# Side-chain swaps in a minibinder against ribosomal protein uS8

A tyrosine on a β-strand marks this binding site on bacterial uS8, a protein of the small ribosomal subunit. Around it lie small polar and hydrophobic residues, with arginines in the neighboring loops. The binder is a helical miniprotein of 94 residues.

Target sequence: MMTDPISDMLARIRNAALARHDRAEMPHSHVKQHIAAVLKAEGFLDDVRVSEGEGRKTLTLVMRYGRDRASAIDGVRRISAPGRRVYVRFDRIPRVRSGMGISILSTSRGVMTDRQAREQRVGGELLCEVW

Starting binder: GLSLKEQIEKVQKDFRKYIKKELKPYLSKEQIEKIIKSVEDMQEGMLEDYEYAKQYVEQMKKEPQSKGGLIGALEASPDLSKEQFDIVKERIEQ

Modelled complex:
Amino acid sequence: MMTDPISDMLARIRNAALARHDRAEMPHSHVKQHIAAVLKAEGFLDDVRVSEGEGRKTLTLVMRYGRDRASAIDGVRRISAPGRRVYVRFDRIPRVRSGMGISILSTSRGVMTDRQAREQRVGGELLCEVW
Amino acid sequence: GLSLKEQIEKVQKDFRKYIKKELKPYLSKEQIEKIIKSVEDMQEGMLEDYEYAKQYVEQMKKEPQSKGGLIGALEASPDLSKEQFDIVKERIEQ
Repeated sequence: MMTDPISDMLARIRNAALARHDRAEMPHSHVKQHIAAVLKAEGFLDDVRVSEGEGRKTLTLVMRYGRDRASAIDGVRRISAPGRRVYVRFDRIPRVRSGMGISILSTSRGVMTDRQAREQRVGGELLCEVW
Repeated sequence: GLSLKEQIEKVQKDFRKYIKKELKPYLSKEQIEKIIKSVEDMQEGMLEDYEYAKQYVEQMKKEPQSKGGLIGALEASPDLSKEQFDIVKERIEQ
């Protein structure tokens, strides 16, 4: 039973980075695609792809590595979860790794980073942190 | 029984009533309507996800009049100053 698809997505990302896999694959969903788009825009992923076969959609994340094979993603953490949702006002969004990482929020203006949410002065649900 | 979409609509309708009732002493009708719109806009893309929506409905059924949910609605709104937010939050928590 999958109780938190965002936690599952983050675990697959972490496992792929640790194993130095080229890609992380998972069942597609709109929430996962929105989060992945933010990760790509912020430089944590090389690409995000959606494919369909046999009536099923797959979300594929193309992992990004540096010259010495260090993953662009150092860590991930689920914040808001089923049973305990976490909301934050834009002026109280915590900093991740003193600004070296990001958090990802669902807001009235879309899924976005902590920096974007502060700039747009919107709060929302604090989904996860990535560094 | 109700479809998932119908269940979402029902819990949202009930939560709208709760927001209006609880915030009416502190905020104008116009401010409350903007808060409701902001919350529902925030949820719109997330509730397109079947598994997320199922969990959302389950949580809302367990706590249909959550003070935490009400404060979360205030936190998501772009229309409240820090001072107004702090005052209203404090009064809700009493």

All structures and binding effects described here are computed, not measured. Each variant makes one swap in the baseline, the best design up to that point, and is compared with it.

## A76->N

With A76->N in helix 4, the variant is expected to be a much weaker binder. The alanine only grazes the target's G123 and G124, and with asparagine the binder has no reliable placement. Facing glycines means facing backbone, so there is probably little room for a larger, polar group. A76 stays.

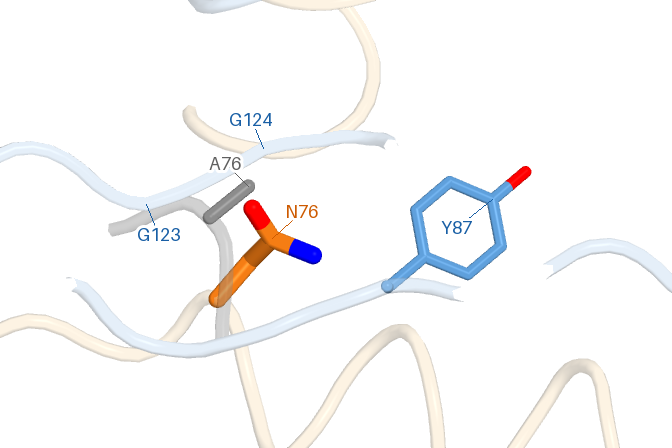
A76->N near target Y87, G123 and G124, with the old side chain gray, the new one orange and target residues blue. Dashes in these pictures mark polar contacts in a single prediction; only those that persist from model to model count as bonds in the text.

## D49->R

The loop swap D49->R is also expected to give a much weaker binder. The aspartate hydrogen-bonds to target S29 and rests against S29 and V31, whereas the arginine variant settles into no trustworthy complex. Arginine is longer and opposite in charge, and either change could spoil this close fit. The baseline keeps D49.

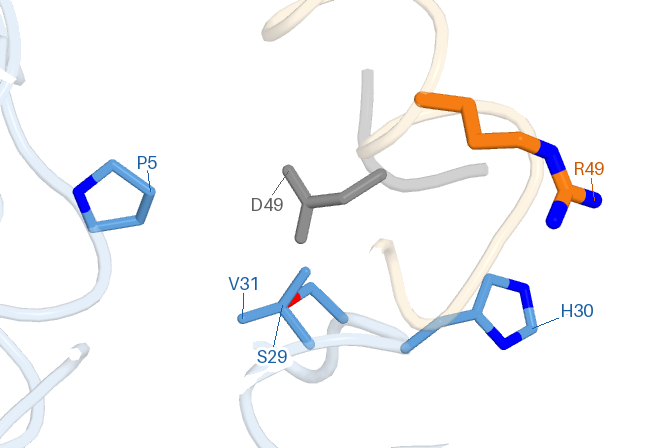
D49->R laid onto the baseline's pose, with target P5, S29, H30 and V31.

## M42->Q

M42->Q, in helix 2, is expected to bind about as well as the baseline. Methionine lies against target Y87, S106, T107 and G124, with a backbone hydrogen bond to S106. Glutamine still touches S106 and T107 and hydrogen-bonds to S106, but gives up Y87 and G124. Its similar length and polar amide may offset the lost packing. With no gain, M42 remains.

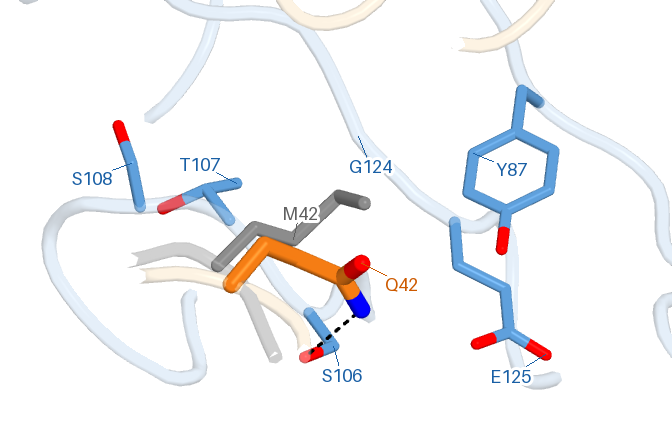
M42->Q among target Y87, S106, T107, S108, G124 and E125.

## G72->F

A much weaker binder is expected from G72->F in helix 4. Glycine sits just within reach of target Y87, and with phenylalanine the complex cannot be modelled with confidence. Aromatic rings can stack, but only where there is space, and the absence of a side chain may be what lets this helix approach the tyrosine. G72 is retained.

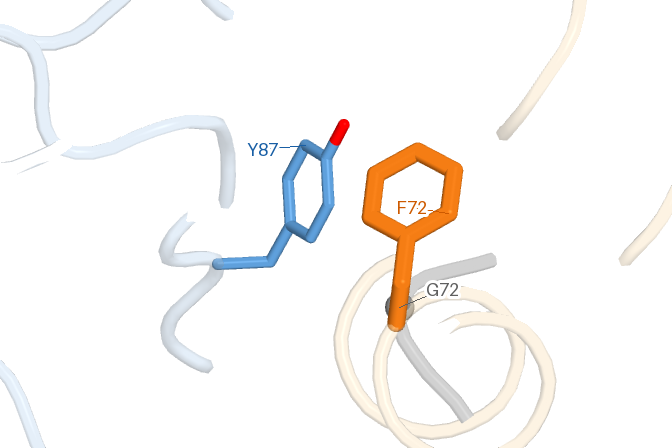
G72->F beside target Y87.

## M60->K

The M60->K variant, altered in helix 3, is expected to be a stronger binder. Neither residue makes a lasting contact with the target, so the contacts do not explain the gain. Lysine may simply suit a position facing water better than methionine does. K60 enters the baseline.

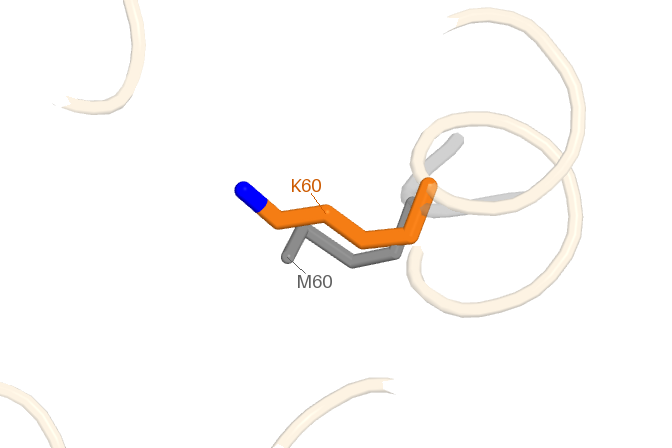
M60->K, with no target residue close enough to be drawn.

## D49->Y

On the new baseline, D49->Y is expected to make a much weaker binder. Here the loop aspartate nestles against target P5, S29 and V31 and hydrogen-bonds to S29. With tyrosine, no dependable arrangement emerges. Since tyrosine is neutral, a positive charge is not needed to upset this position; bulk or the loss of the carboxylate could explain both results. The swap is dropped.

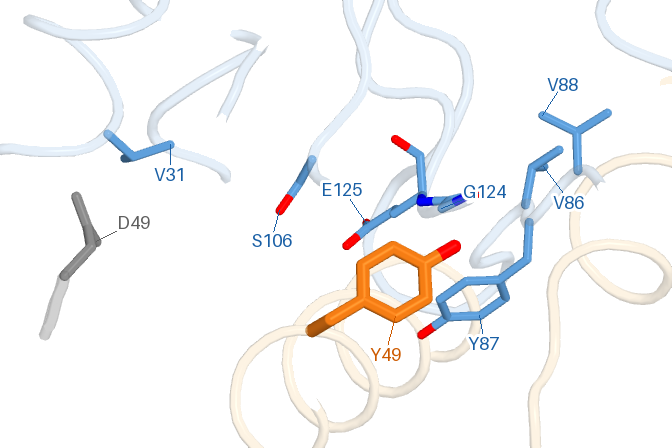
D49->Y laid onto the baseline's pose, with target residues including V31, Y87, S106 and E125.

## Q59->E

Q59->E in helix 3 yields what is expected to be a stronger binder. Glutamine merely brushes target G83. Glutamate lies against target P82 and R85, accepts a hydrogen bond from the G83 backbone and forms a salt bridge with R85.

The two side chains are nearly the same shape, so the gain probably comes from charge: a carboxylate can engage both an arginine and a backbone NH without needing more room. E59 joins K60 in the baseline.

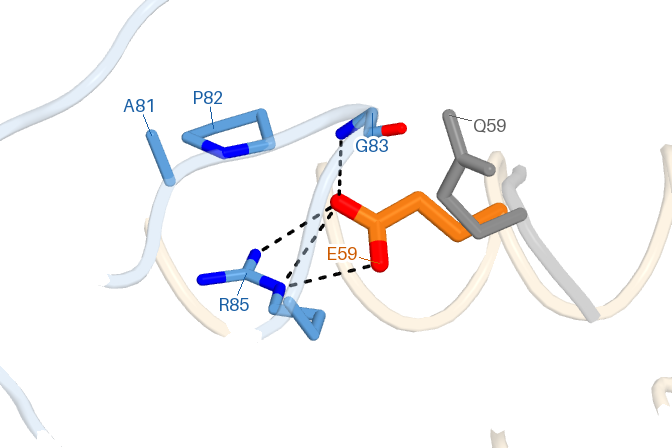
Q59->E beside target A81, P82, G83 and R85.

## Q55->F

With Q55->F, also in helix 3, the design is expected to be a much weaker binder. Glutamine touches target M2, T3 and P82 and hydrogen-bonds to the T3 backbone. Phenylalanine loses that bond while extending the packing to target D4 and P5.

The whole binder also shifts. Its M42 now meets target G123, its Q43 hydrogen-bonds to target Y87, and its D49 to the backbone of target H30. In exchange, binder D41 leaves target S108, and M42 loses its packing against target S106 and T107. The ring seems to gain local contact at the cost of unseating helix 2. Q55 stays.

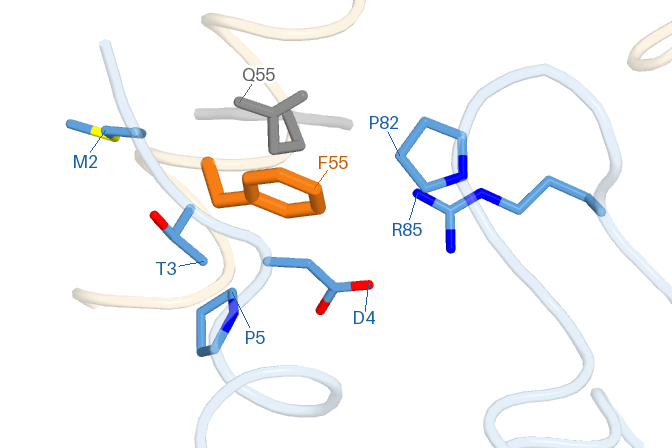
Q55->F with target M2, T3, D4, P5, P82 and R85.

## E75->L

E75->L in helix 4 is expected to produce a much weaker binder. Leucine covers the same target residues as glutamate: Y87, V88 and R89. Farther off, binder F85 loses its contact with target R92, and binder K89 no longer sits near that like charge. These changes hardly account for so large an effect, though an acid plausibly suits this arginine-rich edge better than a hydrocarbon does. The baseline keeps E75.

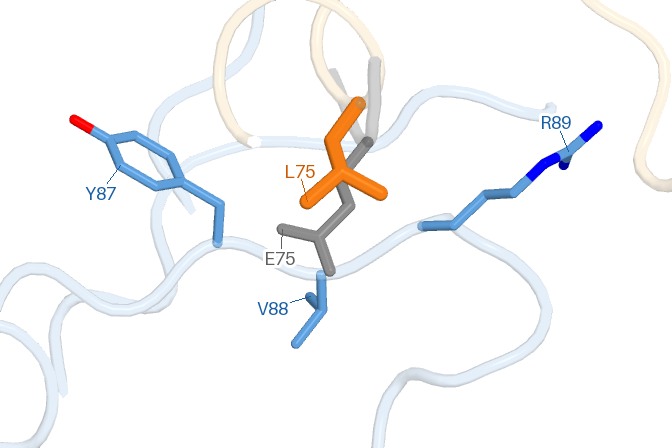
E75->L against target Y87, V88 and R89.

## D49->F

The D49->F variant is expected to be a much weaker binder. The loop's fit against target P5, S29 and V31 gives way to an uncertain placement, and phenylalanine has no group to replace the hydrogen bond to S29. Arginine, tyrosine and phenylalanine all add bulk and remove the acid, so those two causes cannot be separated. D49 is again retained.

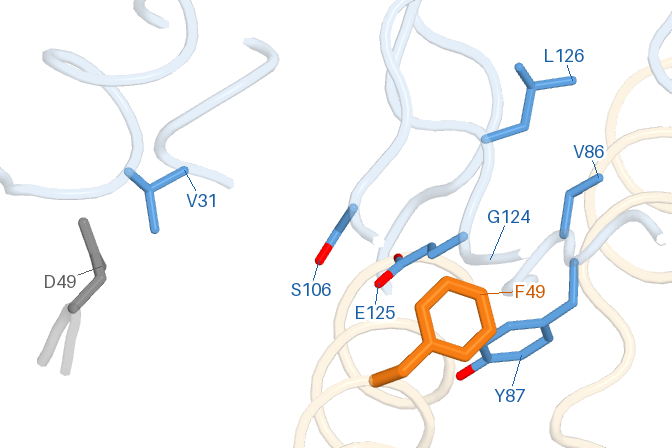
D49->F laid onto the baseline's pose, with target residues including V31, Y87, S106 and E125.

## G72->Y

For G72->Y, the expectation is a much weaker binder. Glycine's light touch on target Y87 is replaced by no convincing bound structure. The hydroxyl does not rescue the ring, which supports the idea that helix 4 lacks space here. Glycine stays.

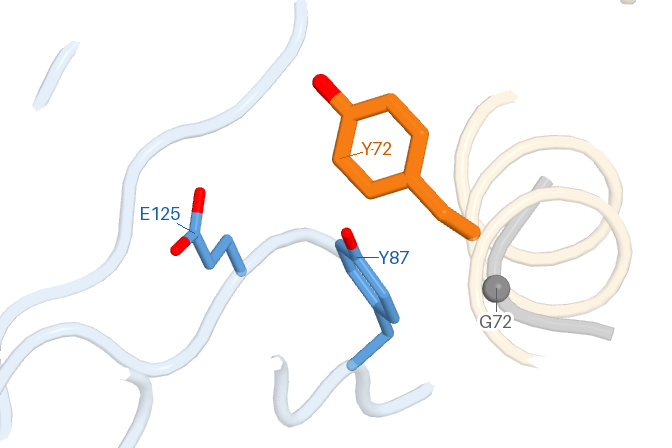
G72->Y near target Y87 and E125.

## D86->Q

In helix 5, D86->Q is expected to give a weaker binder. Aspartate forms a salt bridge with target R92, which the neutral glutamine scarcely reaches. Binder F85 also comes away from R92, and binder D49 loses its packing on target S29. The charge pair may both attract the arginine and hold it against the F85 ring. D86 remains.

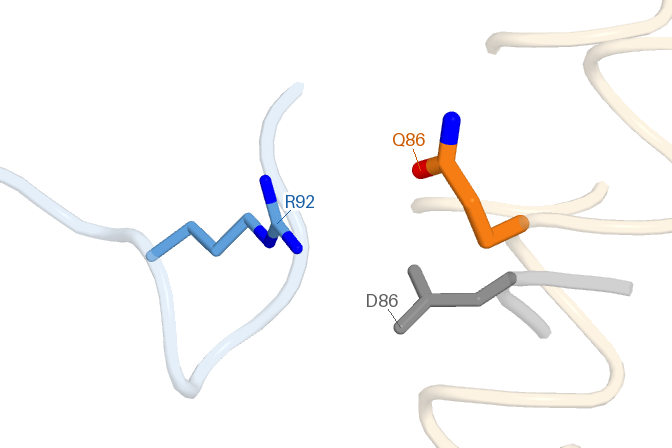
D86->Q beside target R92.

## L80->Q

A much weaker binder is expected with L80->Q, in the loop before helix 5. Leucine makes a backbone hydrogen bond to target R89, while the glutamine variant finds no well-defined position. Glutamine has the same backbone atoms, so the contact alone does not explain this. The hydrophobic side chain may anchor the loop within the binder and so present its backbone to the target. L80 is kept.

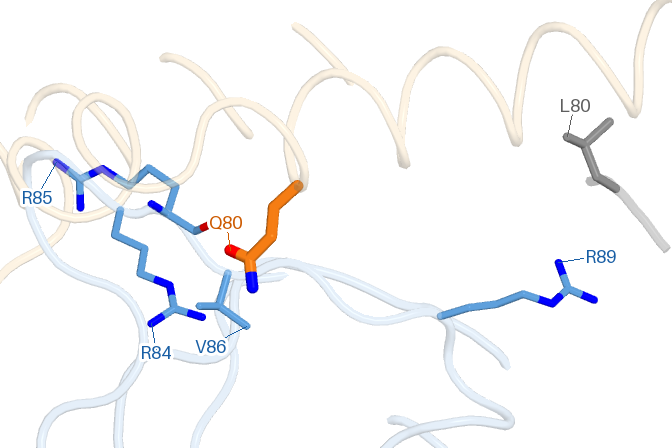
L80->Q laid onto the baseline's pose, with target R84, R85, V86 and R89.

## G45->N

G45->N in helix 2 is expected to make a stronger binder. Glycine only skims target V31, whereas asparagine reaches target H34 and rests against it. Unlike binder position 72, this glycine apparently borders open space that a modest polar side chain can fill. N45 is carried forward with E59 and K60.

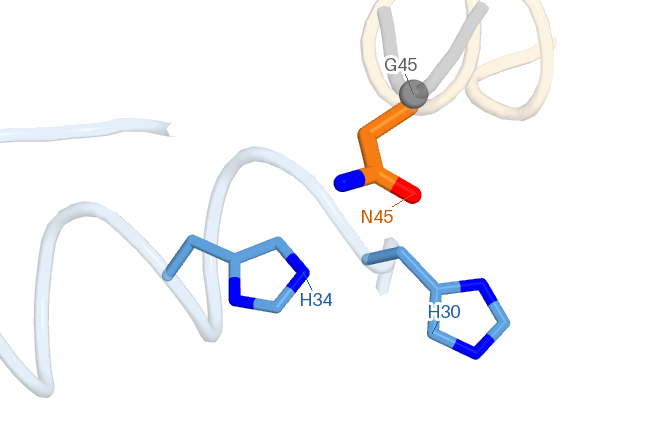
G45->N near target H30 and H34.

## M42->E

The M42->E variant is expected to be a weaker binder. Like glutamine, glutamate touches target S106 and T107 and hydrogen-bonds to S106, while losing methionine's contacts with Y87 and G124. It also brings a negative charge close to target E125, and binder N45 loses touch with target H34. Because the neutral amide is tolerated, albeit on an earlier baseline, repulsion is the likely cause. M42 stays.

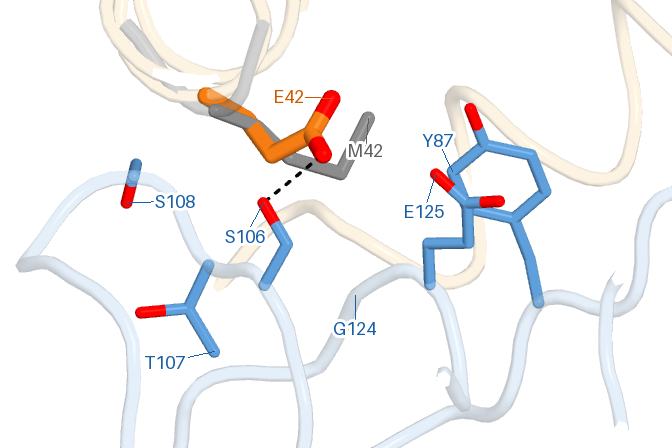
M42->E among target Y87, S106, T107, S108, G124 and E125.

## L80->D

With L80->D, the design is expected to be a much weaker binder. Where leucine supports a backbone hydrogen bond to target R89, aspartate leaves the binding mode unresolved. A nearby arginine is evidently no guarantee that an acid will help. As with glutamine, the loop may be missing a hydrophobic anchor. The swap is dropped.

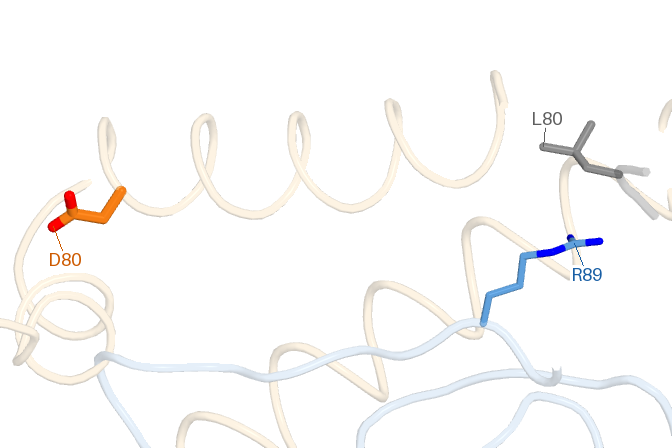
L80->D laid onto the baseline's pose, with target R89.

## G45->N, Q59->E and M60->K together

The best design of the series carries G45->N, Q59->E and M60->K. It is expected to be a much stronger binder than the starting design, and its interface is modelled with confidence.

Final binder: GLSLKEQIEKVQKDFRKYIKKELKPYLSKEQIEKIIKSVEDMQENMLEDYEYAKQYVEEKKKEPQSKGGLIGALEASPDLSKEQFDIVKERIEQ

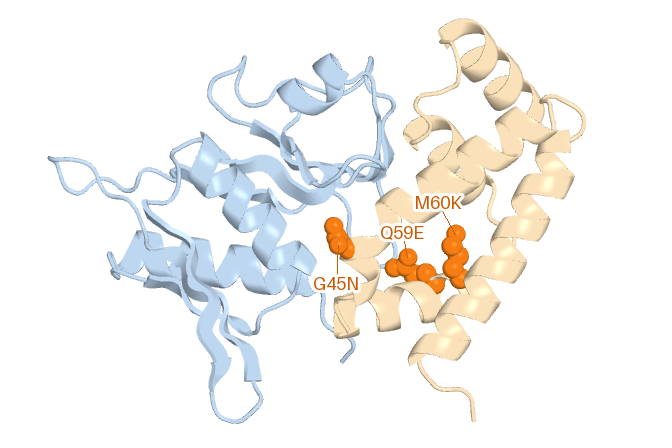
The final complex, with the target pale blue, the binder pale orange and the side chains from G45->N, Q59->E and M60->K as orange spheres.

## What uS8 wants from a binder

The predictions favor an uncharged center. Binder M42 and M46 cover the target surface around V31, Y87, S106 and L127. Position 42 accepts methionine or glutamine, but an acid there, close to target E125, is disfavored.

Toward the target's arginines, they favor well-placed acids: binder E59 pairs with R85, D86 pairs with R92, and E75 lies along the stretch from Y87 to R89. Elsewhere they favor modest polar side chains, with binder D49 at target S29, N45 at H34, and Q55 by M2 and P82. Binder Y52 and F85 add aromatic packing on target R85 and on R89 and R92, respectively, though neither they nor M46 are varied here.

The changes to avoid are added bulk at binder G72 and A76, large replacements for D49, phenylalanine at 55, and loss of the acids at 75 and 86. Side chains can also matter without touching the target: the predictions prefer leucine to polar residues at binder position 80, and lysine to methionine at 60.